# Nanobody variants against a YokE-like PH domain-containing protein

## The starting design and how it sits

The starting design is a 120-residue nanobody (VHH) modelled against a YokE-like PH domain-containing protein from Arcobacteraceae. All structures, and all judgements of whether binding rises, falls or holds, are computed rather than measured.

Target sequence: MKRTAFEKDSNSPLAELFLTVRDYVKICIGNNVIEKQNENTTTFFTKDGGYCYIKAYDEYIHIGWLRGKHLKDKYSLLSGTAKTIRGQKIVCFDKTTRETIRYYVEQTVMFLIEYNELKKIRNHIKNKIQLSL

Starting binder sequence: QVQLVESGGGLVQAGGSLRLSCAASGFTVSSRMVGWYRQAPGKQRELVAAIFVNGDAYYADFVEGRFTISRGNAKNTVYLQMNSLSVEDTAVYYCATEEQYRGETTEVYWGQGTQVTVSS

Predicted starting complex, target first:
């Protein structure tokens, strides 16, 4: 019965912003979104792969884009030095902020489509090699 | 126990208007997002509009300014004002919210739906 990050964040000083951003991210990803809540983060996936996690801090909501290194960052809002994850800080929920969130979701969709098509090609080649043995 | 009851559907001529209501119990409508969805025969259920915790609204592109979502906190009810209806708007309309829930999957609570039929 561990308290999740979602429970902490939804009861934090930024709860209203956190819940609003969380709900908008889910709308942008669409009907097939899967939300996982553990003790550290609230994370969003589809069957095609992972999108992002969110977390409330004292003065902002953090969106960690799981494929962030691979996204085209036209707004220059992504930061960090992790292998793939890049962060976006959200301080308010206005029209401009909504546009950036939708953009990074759409970039993640495009990445996951390409990534999964390449994975299918690799698996096809692997199966042909095994059959020739 | 979370419950959502839709009402206000019916038969209306094209160009007409309807106001749908979603009466909520077991939670306060300002504490979570409440969404209106619709499902036409043979199609997947689709989001029409949502009202966020902060009171901002979201509308699907096909709404094209014709619908307005709002909430009446005193009556614990979410409304969908639908204007300029066309045959393409014919569907069962559902309201939905998510349970505040620890776990790997979020539960969605749906109402039973209200039929909207637009005749030409």
């Amino acid at each position: 019965m561990k308290r999740t990050a979602f429970e902490k964040d939804s009861n934090s000083p930024l709860a209203e912003l956190f819940l609003t951003v969380r709900d908008y991210v889910k709308i942008c990803i669409g009907n097939n979104v899967i939300e996982k809540q553990n003790e550290n983060t609230t994370t969003f996936f589809t069957k095609d792969g992972g999108y992002c996690y969110i977390k409330a801090y004292d003065e902002y909501i953090h969106i960690g884009w799981l494929r962030g290194k691979h996204l085209k960052d036209k707004y220059s809002l992504l930061s960090g030095t992790a292998k793939t994850i890049r962060g976006q800080k959200i301080v308010c929920f206005d029209k401009t902020t909504r546009e950036t969130i939708r953009y990074y979701v759409e970039q993640t969709v495009m990445f996951l489509i390409e990534y999964n098509e390449l994975k299918k090609i690799r698996n096809h080649i692997k199966n042909k090699i095994q059959l020739s043995l | 126990q979370v419950q959502l009851v839709e009402s206000g559907g019916g038969l209306v001529q094209a160009g007409g208007s309807l106001r749908l209501s979603c009466a909520a119990s077991g939670f306060t409508v300002s504490s979570r997002m409440v969404g209106w969805y619709r499902q036409a025969p043979g199609k997947q259920r689709e989001l029409v509009a949502a009202i966020f915790v902060n009171g901002d609204a979201y509308y699907a592109d096909f709404v094209e300014g014709r619908f307005t979502i709002s909430r009446g906190n005193a009556k614990n009810t979410v409304y969908l004002q639908m204007n300029s209806l066309s045959v393409e708007d014919t569907a069962v309309y559902y309201c939905a919210t998510e349970e505040q829930y620890r776990g790997e999957t979020t539960e969605v609570y749906w109402g039973q739906g209200t039929q909207v039929t637009v005749s030409s």

Numbering is sequential along each chain and follows no antibody scheme.

The binder sits on a largely helical surface. Its CDR2 residue Phe52 lies against target Thr20, Asp23, Tyr24, Ile27 and Phe93. Binder Met33, Leu47 and Tyr58 also gather around target Ile27. Nearby, binder Val53 rests on target Leu19, and binder Asn54 on target Glu16 and Thr20.

Salt bridges join binder Asp56 to target Arg98, binder Glu98 to target Arg22 and Lys26, and binder Arg102 to target Glu7. Binder Glu98 also lies near the like charges of target Asp23 and Glu35.

## p.Tyr58His

The CDR2 substitution p.Tyr58His is worth a look, because it improves predicted binding over the starting design. Both tyrosine and histidine lean on target Ile27, so the contacts do not explain the gain. The smaller ring may simply fit this spot more comfortably. This mutant becomes the current lead.

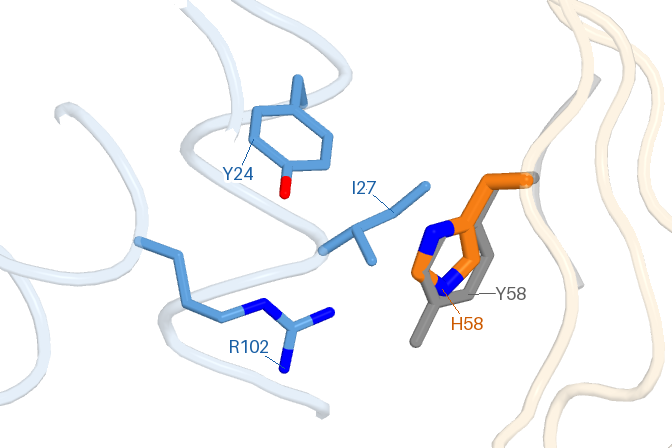
Binder p.Tyr58His, with the old side chain in gray, the new one in orange, and target Tyr24, Ile27 and Arg102 in blue. Each close-up shows one of several predicted models, with close polar atoms joined by dashes; the discussion ignores those that don't recur across predictions.

## p.Val108Thr

With p.Val108Thr introduced in CDR3, the binder's computed affinity for the target rises. Neither residue makes a lasting contact with the target. Threonine keeps valine's branched shape while exchanging a methyl for a hydroxyl.

Elsewhere, a salt bridge appears between binder Asp61 and target Arg102. The benefit is probably indirect, perhaps through a small shift in how the binder sits. The current lead now carries His58 and Thr108.

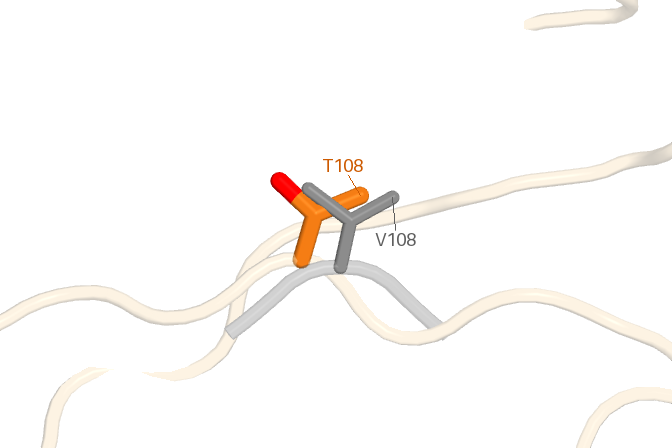
Binder p.Val108Thr, with no target residue near enough to be drawn.

## p.Phe52Trp

It would seem that p.Phe52Trp leaves predicted affinity far lower than the current lead's. Phenylalanine at this CDR2 position nestles among target Thr20, Asp23, Tyr24, Ile27 and Phe93, whereas the tryptophan mutant cannot be placed reliably on the target. A likely reading is that the larger indole does not fit a space that suits a phenyl ring. Phe52 stays.

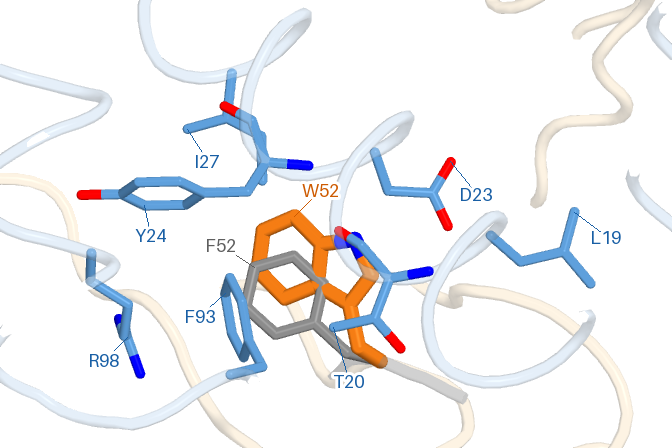
Binder p.Phe52Trp laid onto the earlier design's pose, among target Leu19, Thr20, Asp23, Tyr24, Ile27, Phe93 and Arg98.

## p.Thr106Asn

The predicted binding verdict for p.Thr106Asn in CDR3 is about steady. Threonine only grazes target Arg22 and Glu35, while asparagine forms a hydrogen bond to Glu35. Binder Tyr101 also comes to rest on target Glu7.

The added contacts bring no clear advantage, possibly because a surface hydrogen bond largely replaces bonds to water. The current lead keeps Thr106.

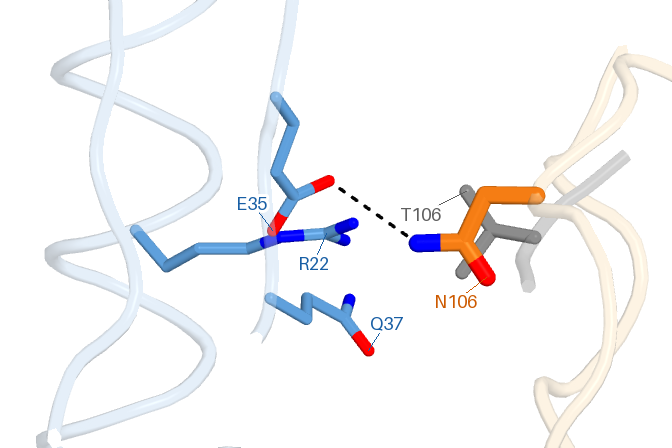
Binder p.Thr106Asn beside target Arg22, Glu35 and Gln37.

## p.His58Lys

The substitution p.His58Lys is worth a look, because it severely impairs modelled binding. Histidine lies against target Ile27, but with lysine no dependable bound arrangement emerges.

Tyrosine and histidine both offer Ile27 a flat ring, which lysine lacks. Lysine would also bring a positive charge near target Arg98 and Arg102. Either feature could contribute, and His58 is retained.

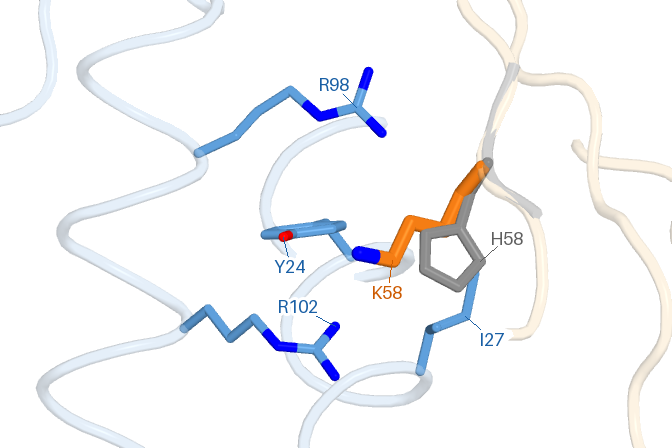
Binder p.His58Lys laid onto the earlier design's pose, with target Tyr24, Ile27, Arg98 and Arg102.

## p.Asn54Asp

With p.Asn54Asp introduced in CDR2, expected affinity falls sharply. Asparagine sits against target Glu16 and Thr20, while the aspartate mutant's position on the target is uncertain. The two side chains are nearly the same size, so charge is the likelier cause: a carboxylate here would face the negative charge of Glu16. The current lead keeps its neutral amide.

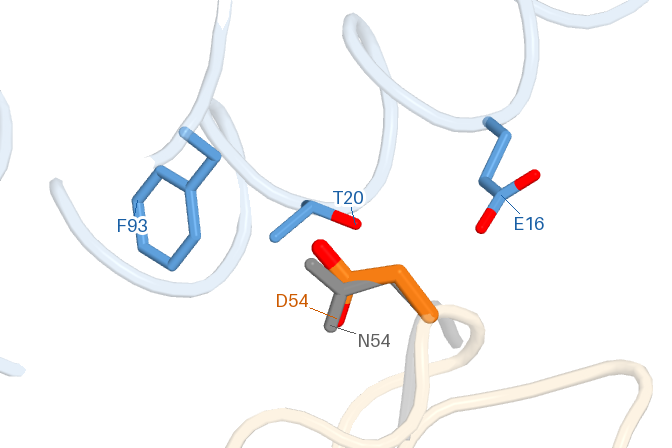
Binder p.Asn54Asp laid onto the earlier design's pose, near target Glu16, Thr20 and Phe93.

## p.Val53Arg

It would seem that p.Val53Arg leaves computed affinity much lower. In the current lead, this CDR2 valine only brushes target Glu16, Leu19 and Thr20. Arginine presses against Glu16 and Leu19 and forms a salt bridge to target Asp23, while binder Asp56 regains its bridge to target Arg98.

However, binder Asn54 loses its hold on target Glu16 and Thr20, and binder Ala57 loses a backbone hydrogen bond to target Arg98. The long side chain appears to make its own contacts at its neighbours' expense. Val53 stays.

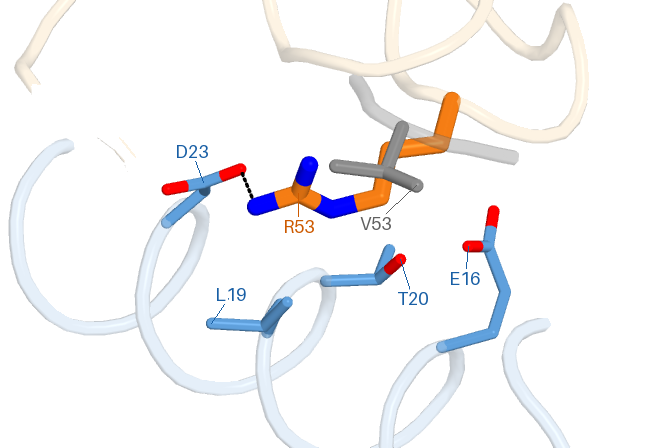
Binder p.Val53Arg with target Glu16, Leu19, Thr20 and Asp23.

## p.Val53Tyr

The predicted binding verdict for p.Val53Tyr is far worse. Tyrosine meets target Glu16 and Leu19 more fully than valine does. Yet binder Asn54 parts from target Thr20, and the backbone bond from binder Ala57 to target Arg98 disappears again. Since tyrosine is uncharged, bulk looks like the problem it shares with arginine. The current lead is unchanged.

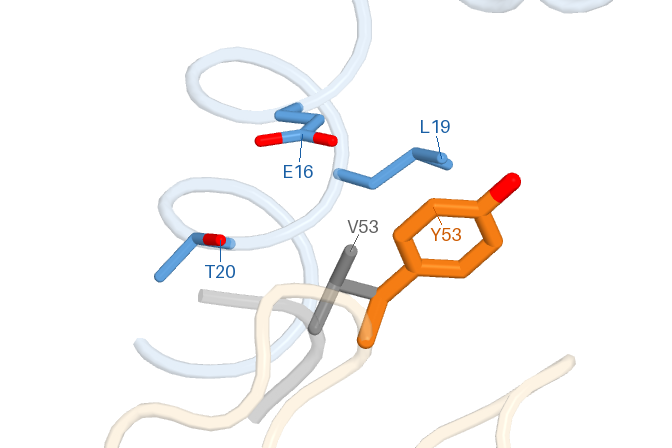
Binder p.Val53Tyr with target Glu16, Leu19 and Thr20.

## p.Glu104Gly

The CDR3 substitution p.Glu104Gly is worth a look, because it improves predicted binding. Glutamate makes only glancing contact with target Gln37, and glycine is similarly marginal at target Thr4 and Gln37.

No new firm contact accounts for the gain. Glycine may let the loop adopt a more favorable turn, or it may remove a side chain that is awkward to accommodate. Gly104 joins His58 and Thr108 in the current lead.

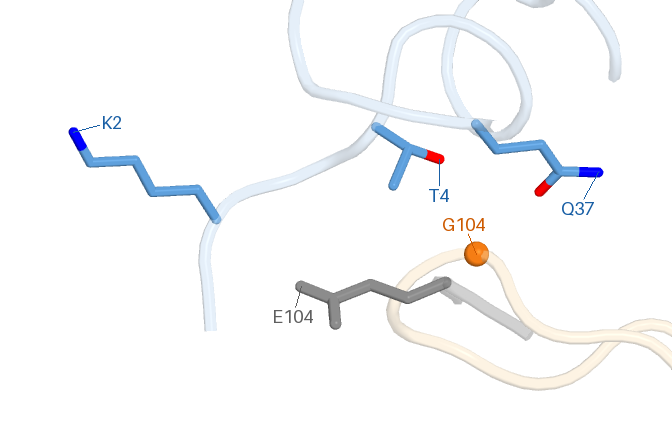
Binder p.Glu104Gly near target Lys2, Thr4 and Gln37.

## p.Arg102Gln

With p.Arg102Gln introduced in CDR3, modelled affinity holds about steady. Binder Arg102 forms a salt bridge with target Glu7 in the starting design, but in the current lead it merely skims target Met1 and Glu7. Glutamine does the same, which suggests that the positive charge contributes little in this background. The substitution is not carried forward.

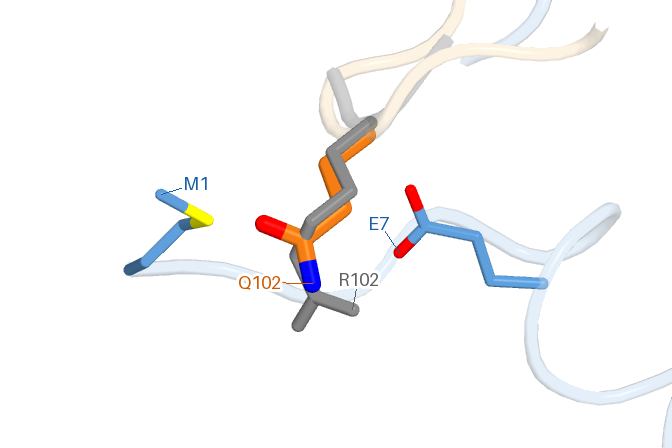
Binder p.Arg102Gln beside target Met1 and Glu7.

## p.Val53His

It would seem that p.Val53His leaves expected affinity far lower. Valine rests on target Leu19 in the current lead, whereas histidine makes only light contact with target Glu16 and Leu19. Binder Arg45 gains a backbone hydrogen bond to target Asn31, but binder Asn54 again separates from target Thr20. This fits the idea that larger side chains at position 53 unsettle CDR2. Val53 is kept.

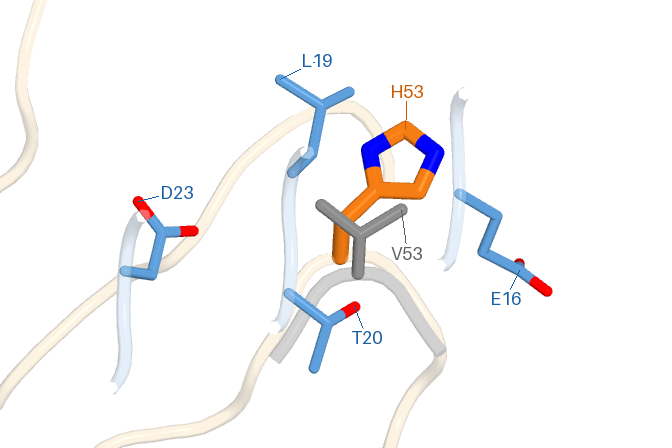
Binder p.Val53His with target Glu16, Leu19, Thr20 and Asp23.

## p.Phe52Asn

The computed binding verdict for p.Phe52Asn is much worse. The phenyl ring spans the target patch from Thr20 and Asp23 to Tyr24, Ile27 and Phe93, and without it no trustworthy complex is found. A small polar amide probably cannot cover that partly nonpolar surface. Together with the tryptophan result, this points to a need for both the right size and hydrophobic character. Phe52 remains.

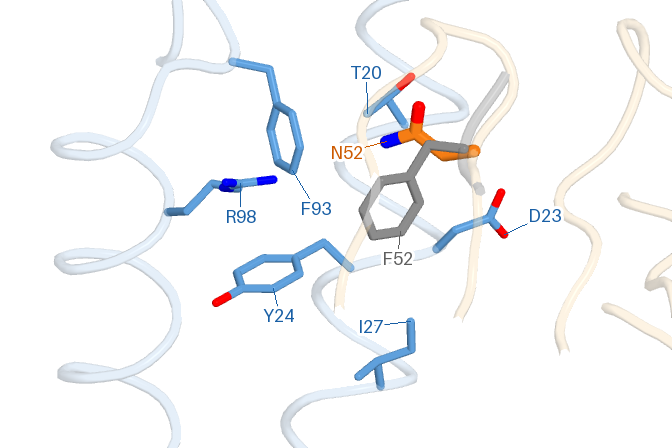
Binder p.Phe52Asn laid onto the earlier design's pose, among target Thr20, Asp23, Tyr24, Ile27, Phe93 and Arg98.

## p.Val53Arg in the Gly104 background

In the lead that carries Gly104, p.Val53Arg is worth a look, because it greatly impairs predicted binding here too. Where valine leans on target Leu19, arginine adds contact with target Glu16 and a salt bridge to target Asp23. Binder Arg45 gains a backbone hydrogen bond to target Asn31, and binder Asp56 pairs with target Arg98.

As before, binder Asn54 comes away from target Glu16 and Thr20, and binder Ala57 loses its bond to target Arg98. Binder Glu98 also ends up near the like charge of target Asp23. The new salt bridges seem unable to offset a disturbed CDR2, and the current lead stands.

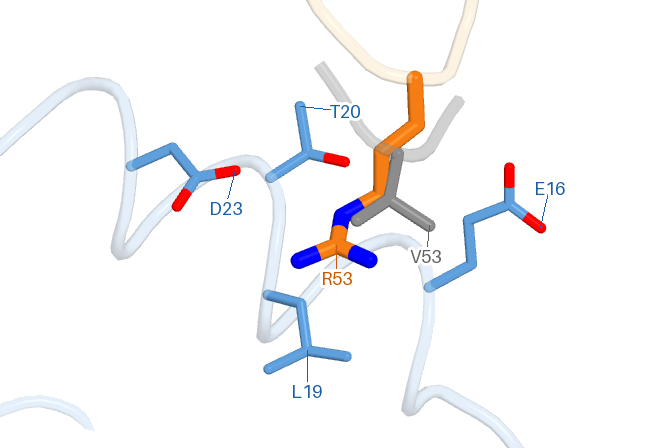
Binder p.Val53Arg shown against target Glu16, Leu19, Thr20 and Asp23.

## p.Ala57Asp

With p.Ala57Asp introduced in CDR2, computed affinity stays roughly level. Both residues make the backbone hydrogen bond to target Arg98, and binder Asp56 now settles against target Phe93. A contact made through the main chain plausibly explains why this position accepts a different side chain. The current lead keeps Ala57.

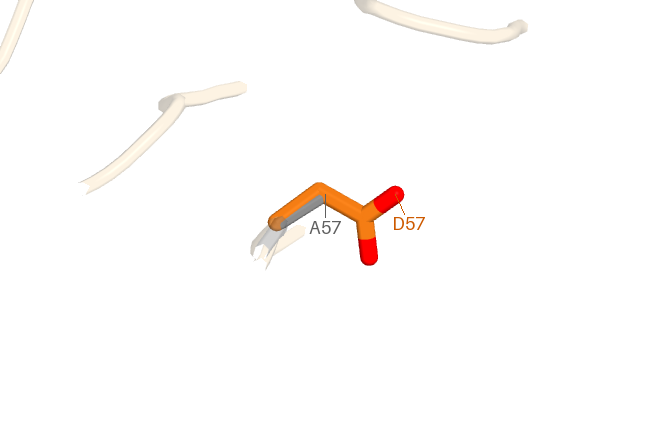
Binder p.Ala57Asp, with no target residue close enough to be drawn.

## p.Gly104Leu

It would seem that p.Gly104Leu leaves predicted affinity lower. Glycine lightly touches target Thr4 and Gln37, and leucine does no more than graze target Glu35 and Gln37, so the contacts say little. Both acidic glutamate and nonpolar leucine trail glycine, which suggests that small size or backbone freedom matters here. Gly104 stays.

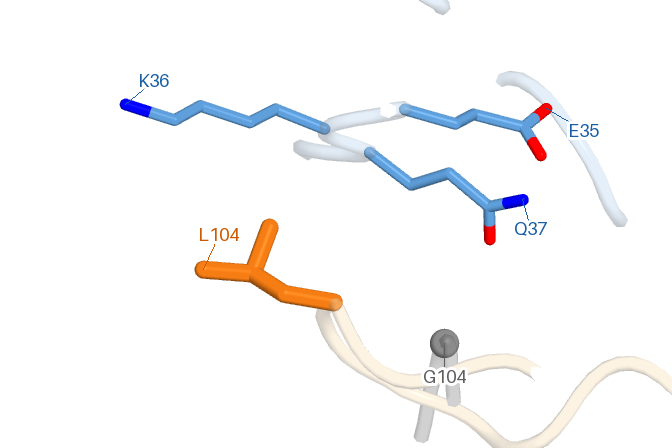
Binder p.Gly104Leu, with the old binder laid onto the new pose, near target Glu35, Lys36 and Gln37.

## p.Tyr58His/p.Glu104Gly/p.Val108Thr

The best design of the series carries p.Tyr58His/p.Glu104Gly/p.Val108Thr. Its predicted binding is far better than the starting design's, and its interface is modelled with confidence.

Final binder sequence: QVQLVESGGGLVQAGGSLRLSCAASGFTVSSRMVGWYRQAPGKQRELVAAIFVNGDAHYADFVEGRFTISRGNAKNTVYLQMNSLSVEDTAVYYCATEEQYRGGTTETYWGQGTQVTVSS

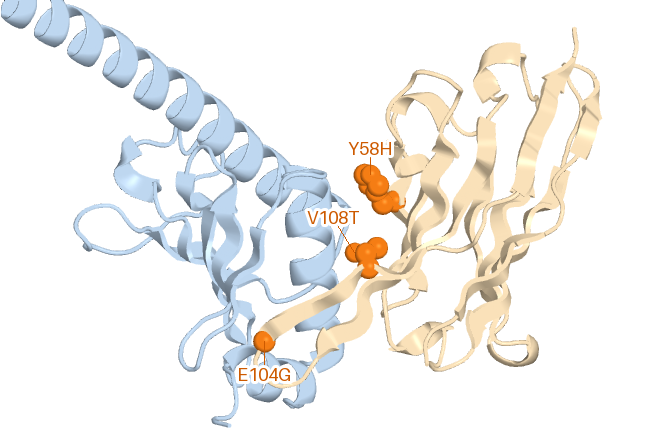
The whole final complex, with the target in pale blue, the binder in pale orange and the side chains that differ from the start as orange spheres.

## What this target wants from a binder

The predictions favor a closely fitted CDR2: phenylalanine at binder position 52, compact valine at 53 against target Leu19, neutral asparagine at 54 beside target Glu16, and a small ring, histidine, at 58 on target Ile27. The backbone at 57 bonds to target Arg98 with either alanine or aspartate.

Around this core, binder Met33 and Leu47 help cover target Ile27, and binder Glu98 pairs with target Arg22 and Lys26. Binder Gln100 lies against target Phe6 and hydrogen bonds to target Gln37. These binder positions are not varied, so their preferences remain untested. Elsewhere in CDR3, the predictions favor glycine at 104 and threonine at 108, and are largely indifferent to glutamine at 102 or asparagine at 106.

In the binder, they disfavor an oversized ring or a small polar residue at 52, bulk at 53, a negative charge at 54 and lysine at 58. On this surface, preserving the fit of CDR2 is expected to matter more than adding a salt bridge.